Reshaping a minibinder against an LprI family protein

The starting design was a 63-residue minibinder that laid two helices against a mostly helical patch of its target, a lysozyme inhibitor LprI family protein from an unclassified Microbulbifer. All structures and binding changes described here were computed, not measured.

Target sequence: MRNIFLVLFFLSGVVFASEEGGACSGMEHSGDLLCKGDTFVKPCDLGSNWGVTGCNYLRIVEAESELSSIYEKVLTQIENNESASKAKNEFMSAQEKWIEFKDSTCLFMDKSSIARGEWNEQYCILQMTKSRMEALKSYLAHLESLKCGSLECHKSAQW

Starting binder: MFFFPNNRLFREFLEELREELKKDEDAHENVARSFVKAIIELRKKYFGSEDTEELEEYFEEFF

Structure prediction before any mutation:
């Protein structure tokens, strides 16, 4: 075992939890990095290439999680609406095809050297995912308006 | 089931990290290791343990 790793564990003050707990459970400090809740959140402040790349990947994971949550809400509203439920398969298929489109589009931008600076594959994925979230939020708002029972709400449910 | 997590992007991040650790005279390997573990745990939290099995194997080979 390397002595450097042992010294860092002593400074954290909790020897066991950093290896067996949650994301950063048991680590209050590691150099300049802080554990907040159960998430290690300071890679964007490191200023290194790997720190920036890791931070951007973390942003993508968070955006994909949020998109997944919104997708499930829309799917639930579709299933609970007699008219919309007839198009459930088309909605699911559209999302699957969007994922393929996003991945192919962003890989093309990366491999073609068109993406420079901020327009790398990670940025492309993040922006497309945020744009898709806005579309799904619009679907969700429309479907939720069908429950309000007013004539104006019924007119807004037109697709 | 969706294919939200992009394992290729995670592997590319790890390869970039490996190259930087080779060059870094003030190596922050323990910090980098903790950060990678945090990403894997975050993916488990959002997408489940099946999502991360391949990444965990790759992580063991990397460190």

Binder residues Phe13, Leu17, Glu20, Ala32 and Phe35 gathered around the target's Trp50. Further along the same target helix, Tyr57 met the binder's Leu9, Phe10, Ile39 and Arg43, while binder Arg8 formed a salt bridge with target Glu121. Each mutant was made from the best design so far, the working design, and compared with it.

The first mutant changed alanine 38 to histidine and tyrosine 46 to lysine, both in the binder's second helix. Ala38 had no steady contact, and Tyr46 rested against target Ser65. As a result of the pair, predicted affinity rose sharply, and both mutations were kept. His38 reached target Asp32 and Leu58, while Lys46 stayed on Ser65. The larger residue at 38 may have filled unused space, though neither mutation was tested alone.

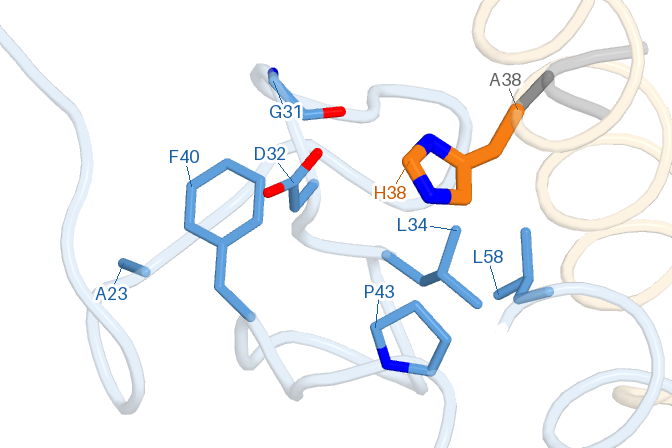
Alanine 38 to histidine near target Asp32 and Leu58, with the old side chain gray, the new one orange and target residues blue. The close-ups each come from a single predicted structure, whose polar contacts are dashed; the text follows the consensus of the predictions, so the two can differ.

Next came phenylalanine 13 to glutamine and histidine 28 to phenylalanine. Phe13, in the first helix, covered target Trp50, Thr53 and Gly54; His28, in the second, had no lasting contact. Modeling suggested that the binder lost much of its affinity. No reliable bound arrangement emerged, plausibly because a polar amide replaced the ring beside Trp50, although Phe28 could have contributed.

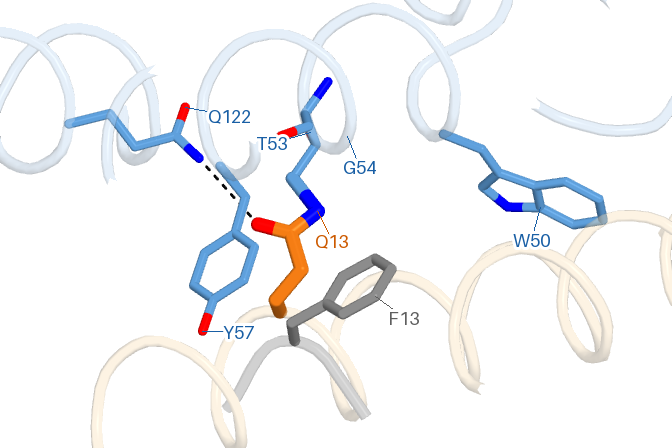
Phenylalanine 13 to glutamine beside target Trp50, Thr53 and Gly54.

Asparagine 6 to isoleucine was paired with leucine 9 to lysine. Asn6, in the opening loop, only grazed the target, whereas Leu9 nestled against its Tyr57, Glu121 and Ile125. This mutant was predicted to be a far weaker binder than the working design, and it could not be placed with confidence. Burying lysine's charge may have cost more than nearby Glu121 could repay.

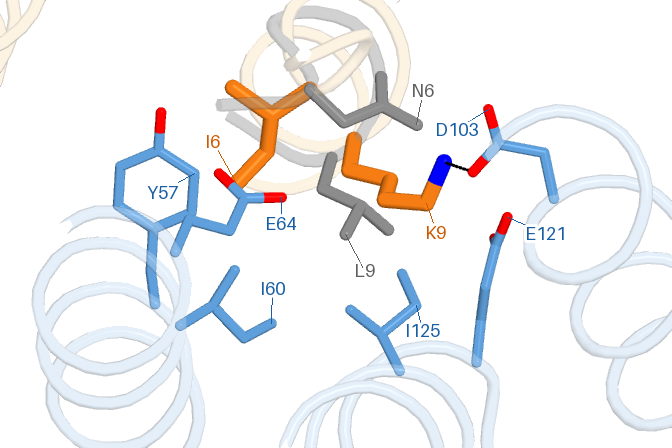
Leucine 9 to lysine and asparagine 6 to isoleucine, with target Tyr57, Glu64, Glu121 and Ile125.

Valine 31 to phenylalanine altered a second-helix residue that touched target Leu46. Its computed effect was to reduce binding. Yet the ring added contacts with target Leu34, Cys35, Lys36, Val41 and Trp50, while binder Phe35 lost target Gly51. The extra bulk may have disturbed neighboring packing, but the contacts offered no clear explanation.

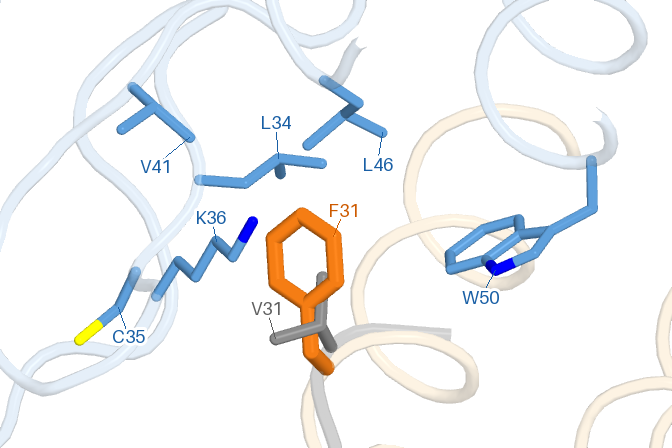
Valine 31 to phenylalanine among target Leu34, Cys35, Lys36, Val41, Leu46 and Trp50.

Another mutant combined valine 31 to proline with lysine 46 to tyrosine, replacing residues that touched target Leu46 and Ser65, respectively. With these mutations, predicted affinity fell steeply, and the binder had no dependable position. Proline lacks the backbone hydrogen that helices use for bonding, making it a likely culprit, though restoring tyrosine may also have hurt.

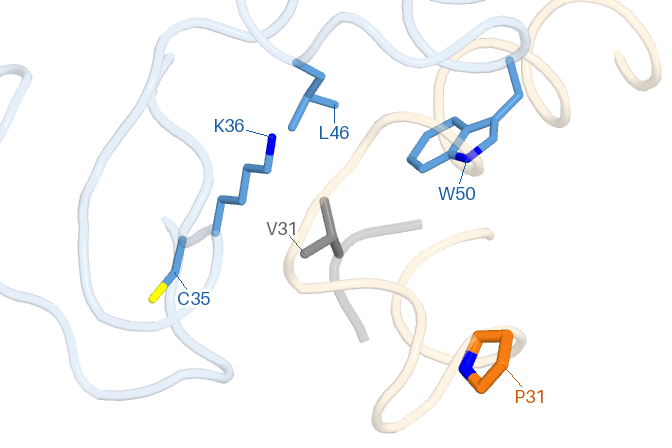
Valine 31 to proline, overlaid on the earlier design's pose near target Leu46 and Trp50.

Phenylalanine 3 to lysine came with histidine 38 to tyrosine. Phe3, in the opening loop, lay against target Ser68, Gln95 and Ile99, and His38 against Asp32 and Leu58. Modeling suggested that the binder retained about the same affinity, and the working design stayed unchanged. Tyr38 kept both of histidine's partners, while Lys3 made no steady contact. Perhaps the loop contact was dispensable and either ring suited position 38, or the two effects cancelled.

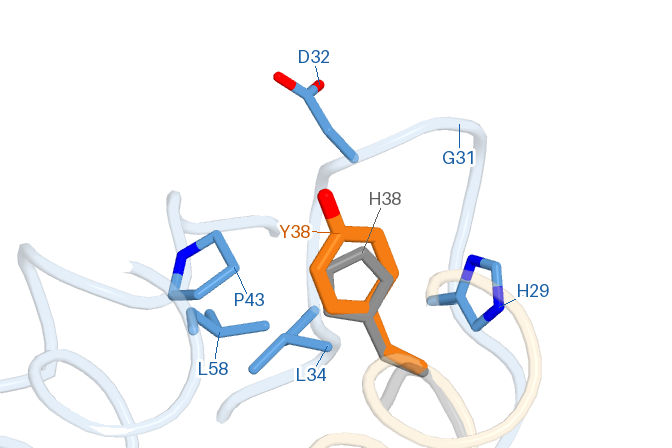
Histidine 38 to tyrosine beside target Asp32 and Leu58.

Lysine 46 to glutamate reversed a binder charge next to target Ser65. The mutant was predicted to be a much weaker binder. Glu46 gained a hydrogen bond to Ser65, but binder Phe35 lost target Leu46 and Gly51, and binder Ile39 lost Leu58. This stretch of the target carries Glu62 and Glu64, so repulsion may have shifted the binder's helix.

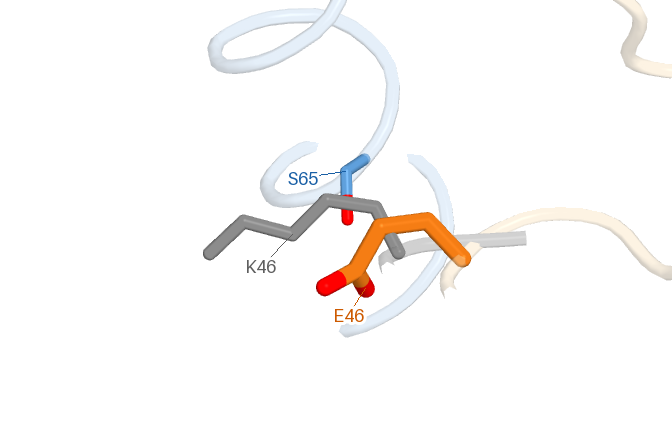
Lysine 46 to glutamate next to target Ser65.

Alanine 32 to proline changed a small second-helix residue lying against target Trp50. What this did to modeled binding was weaken it. Pro32 still touched Trp50, but binder Phe35 lost target Gly51, consistent with proline distorting the helix locally.

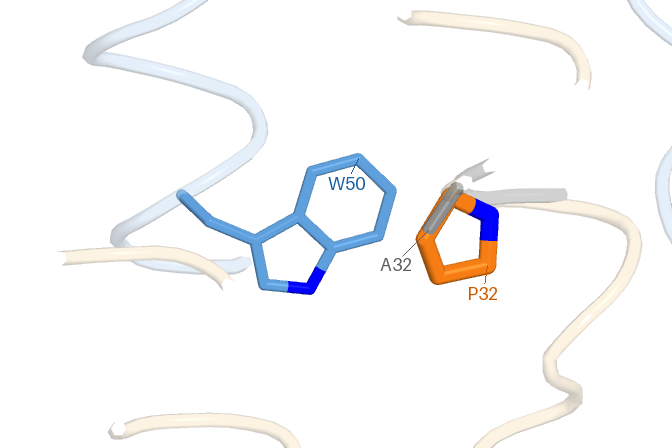
Alanine 32 to proline against target Trp50.

Phenylalanine 35 to tyrosine added a hydroxyl to a ring surrounded by target Leu34, Pro43, Leu46, Trp50, Gly51, Gly54 and Leu58. As a result, predicted affinity decreased. Tyr35 kept only Leu34 and Trp50, and binder Ala32 came away from Trp50, although binder Lys46 gained a salt bridge with target Glu62. The snug, nonpolar pocket probably had little room for a hydroxyl.

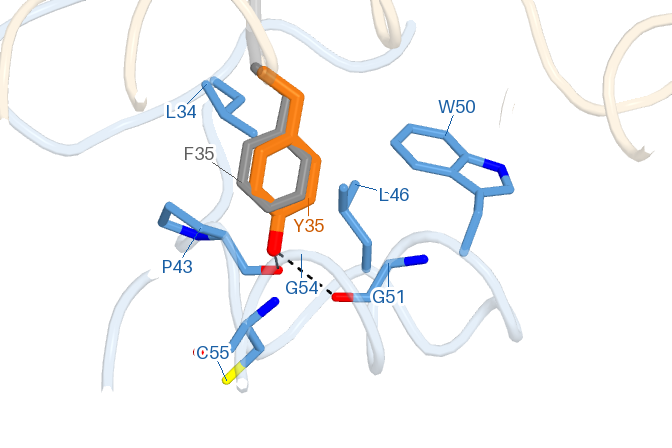
Phenylalanine 35 to tyrosine among target Leu34, Pro43, Trp50 and Gly54.

Phenylalanine 3 to leucine was tried with glutamate 20 to glutamine. Phe3 touched target Ser68, Gln95 and Ile99, and Glu20, in the first helix, touched Trp50. The models suggested that the binder lost affinity. Leu3 held only Ile99, while Gln20 remained on Trp50. Since an earlier mutant had tolerated losing Phe3, the missing charge at 20 may have mattered, but the contacts did not settle it.

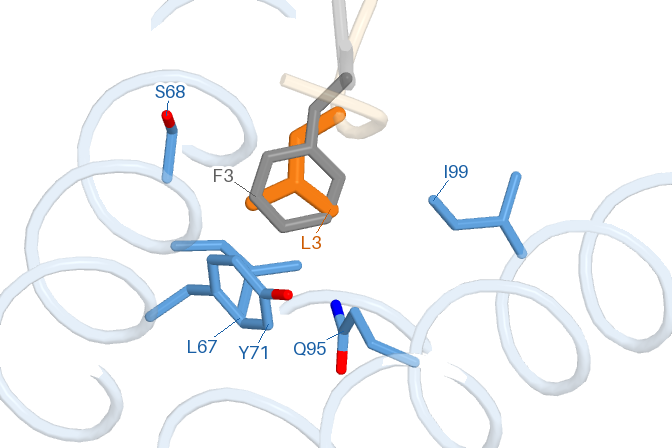
Phenylalanine 3 to leucine near target Ser68, Gln95 and Ile99.

The next mutant changed phenylalanine 10 to leucine and phenylalanine 35 to alanine. The former leaned on target Tyr57, and the latter filled the pocket beside Trp50. This was a far weaker binder by prediction, with no trustworthy placement on the target. Alanine presumably left the pocket largely empty, though the loss of the ring at 10 could have added to the damage.

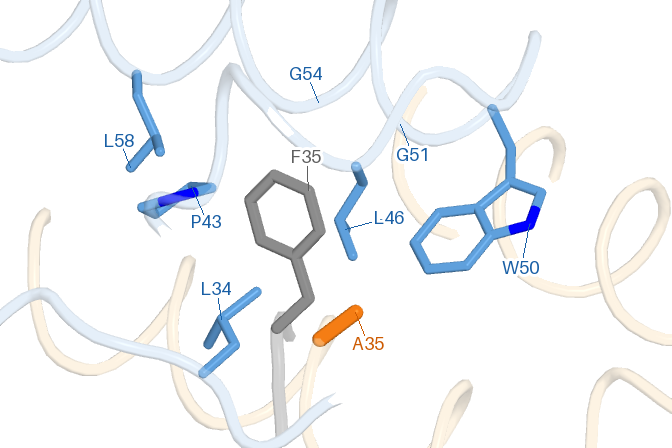
Phenylalanine 35 to alanine, overlaid on the earlier design's pose among target Leu34, Pro43, Trp50 and Leu58.

Leucine 42 to phenylalanine enlarged a second-helix residue that touched target Val61. Its effect was to improve predicted binding, and it joined the working design. Phe42 spanned target Leu58, Val61 and Glu62, and binder His38 picked up target Pro43. The broad ring seemed to cover this face of the target helix more fully than leucine had.

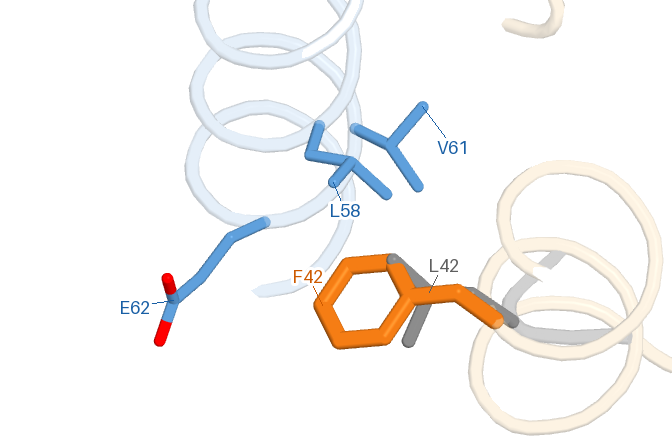
Leucine 42 to phenylalanine against target Leu58, Val61 and Glu62.

Phenylalanine 47 to valine shortened a second-helix side chain lying across target Val61, Glu64 and Ser65. As a result, computed affinity dropped. Val47 had no steady contact, and binder Val31 lost target Trp50. Valine was probably too short to reach the surface the ring had covered.

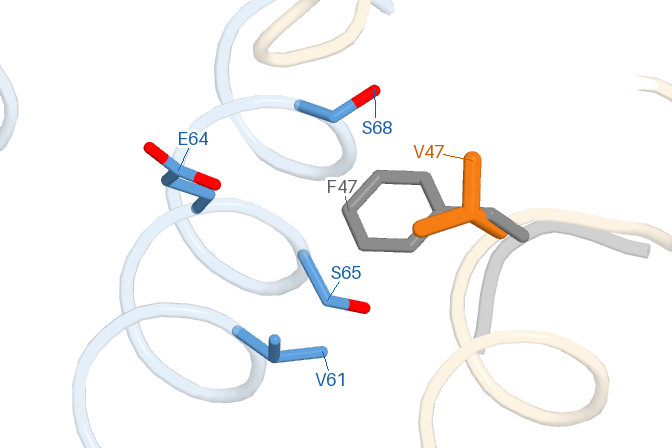
Phenylalanine 47 to valine near target Val61, Glu64 and Ser65.

Leucine 9 to phenylalanine was combined with phenylalanine 42 to tyrosine. Leu9 met target Tyr57, Glu121 and Ile125, and Phe42 met Leu58, Val61 and Glu62. Modeling pointed to a large loss of affinity. Both new residues kept those partners, Phe9 added target Gln122, and binder Val31 traded target Trp50 for Leu34. These modest shifts did not explain so large a drop.

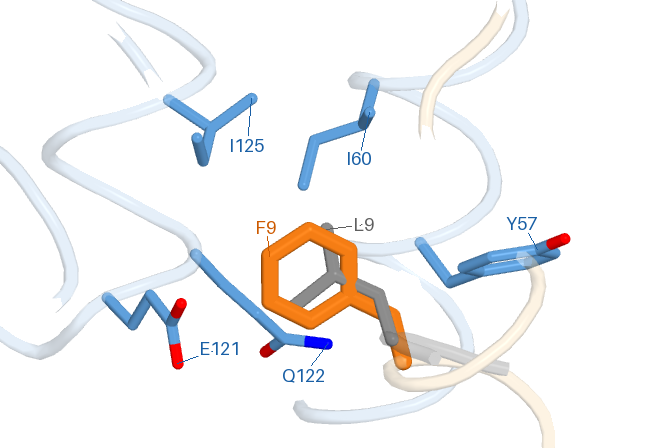
Leucine 9 to phenylalanine among target Tyr57, Glu121, Gln122 and Ile125.

Serine 34 to alanine then accompanied phenylalanine 35 to tyrosine. Binder Ser34 only brushed target Met27 and Leu34, while Phe35 sat in its pocket beside Trp50. The mutant was predicted to bind far more weakly than the working design, and no convincing complex emerged. Given its earlier result, tyrosine was the likelier cause.

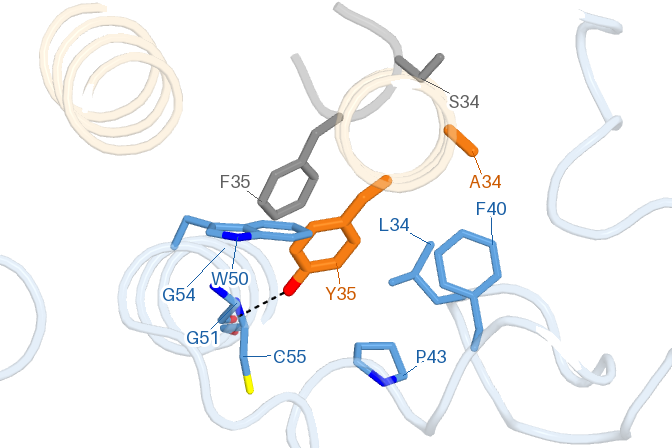
Phenylalanine 35 to tyrosine and serine 34 to alanine near target Leu34, Phe40, Pro43 and Trp50.

Phenylalanine 35 to tyrosine was also made alone, in the same pocket, now with binder Phe42 present. What it did to computed binding was reduce it greatly. Tyr35 touched target Leu34, Phe40, Pro43 and Trp50 but lost Leu46, Gly51, Gly54 and Leu58, and binder His38 lost target Asp32 and Pro43. The hydroxyl apparently sufficed to displace the ring and unsettle its neighbors.

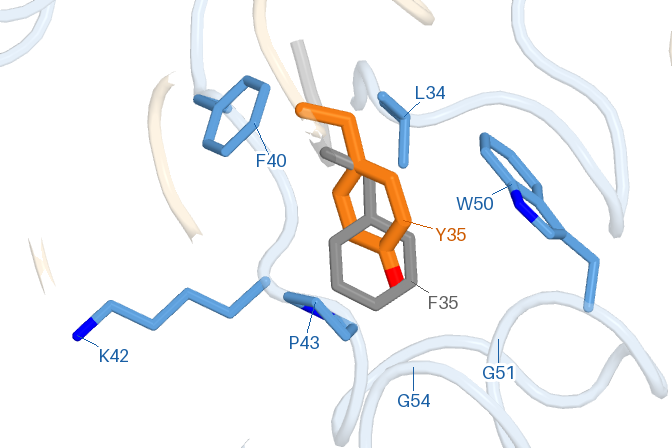
Phenylalanine 35 to tyrosine with target Leu34, Phe40, Pro43, Trp50 and Gly54.

Valine 31 to phenylalanine was paired with isoleucine 39 to methionine. Val31 touched target Leu46 and Trp50, and Ile39, two turns along the helix, touched Gly54, Tyr57 and Leu58. As a result of these mutations, predicted affinity increased, and both were kept. Phe31 again reached the target's strand residues Leu34, Cys35, Lys36 and Val41. Met39 held Tyr57 and Leu58, while binder Phe35 gave up Gly51 and Leu58. Because Phe31 alone had been unfavorable earlier, flexible methionine or the intervening Phe42 may have helped accommodate it, or Met39 may have supplied the gain itself.

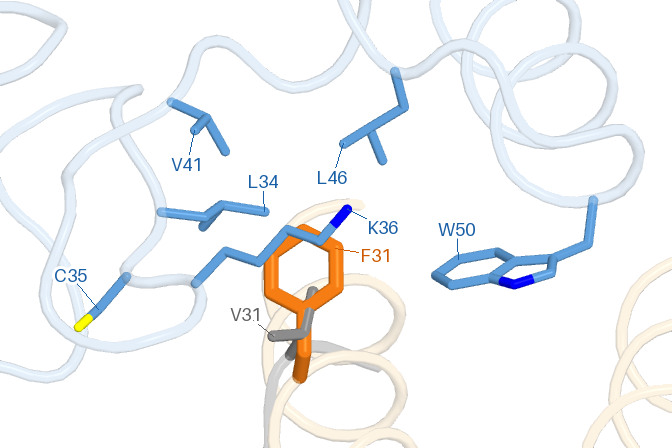
Valine 31 to phenylalanine beside target Leu34, Cys35, Lys36, Val41, Leu46 and Trp50.

That mutant was the best design overall. It carried Phe31, His38, Met39, Phe42 and Lys46, had a confidently modeled interface, and was predicted to bind far better than the start.

Final binder: MFFFPNNRLFREFLEELREELKKDEDAHENFARSFVKHMIEFRKKKFGSEDTEELEEYFEEFF

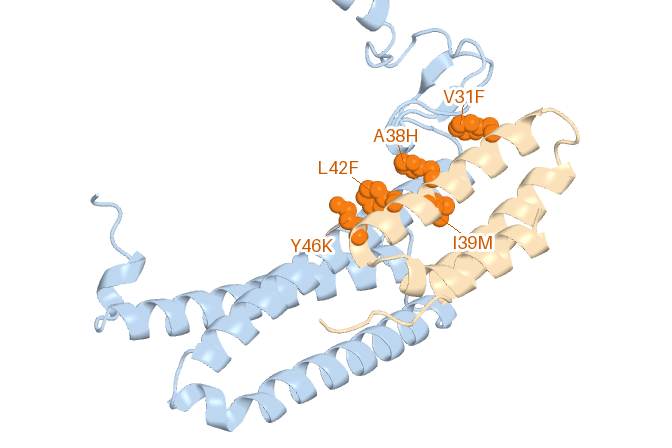
The whole final complex, with the target pale blue, the binder pale orange and side chains that differ from the start as orange spheres.

For this target, the predictions favored a binder that wrapped the helix running through Trp50, Tyr57, Leu58 and Val61 in close-fitting, mostly nonpolar side chains. Single mutations gave the clearest support to phenylalanine at binder positions 35, 42 and 47. Paired mutations suggested keeping Phe13 against target Trp50 and Leu9 against Tyr57, with a histidine or tyrosine ring at 38. Phenylalanine at 31 was favored only in the company of Met39 and Phe42. At the edges, the best model paired binder Arg8 with target Glu121 and binder Lys46 with target Glu62.

The predictions argued against tyrosine at binder position 35, a negative charge at 46, a short side chain at 47 and proline at 32. Less certainly, they disfavored proline at 31 and polar replacements at 9 and 13. Extra contacts alone were not enough: the favored designs added them while keeping Phe35 seated beside the target's Trp50.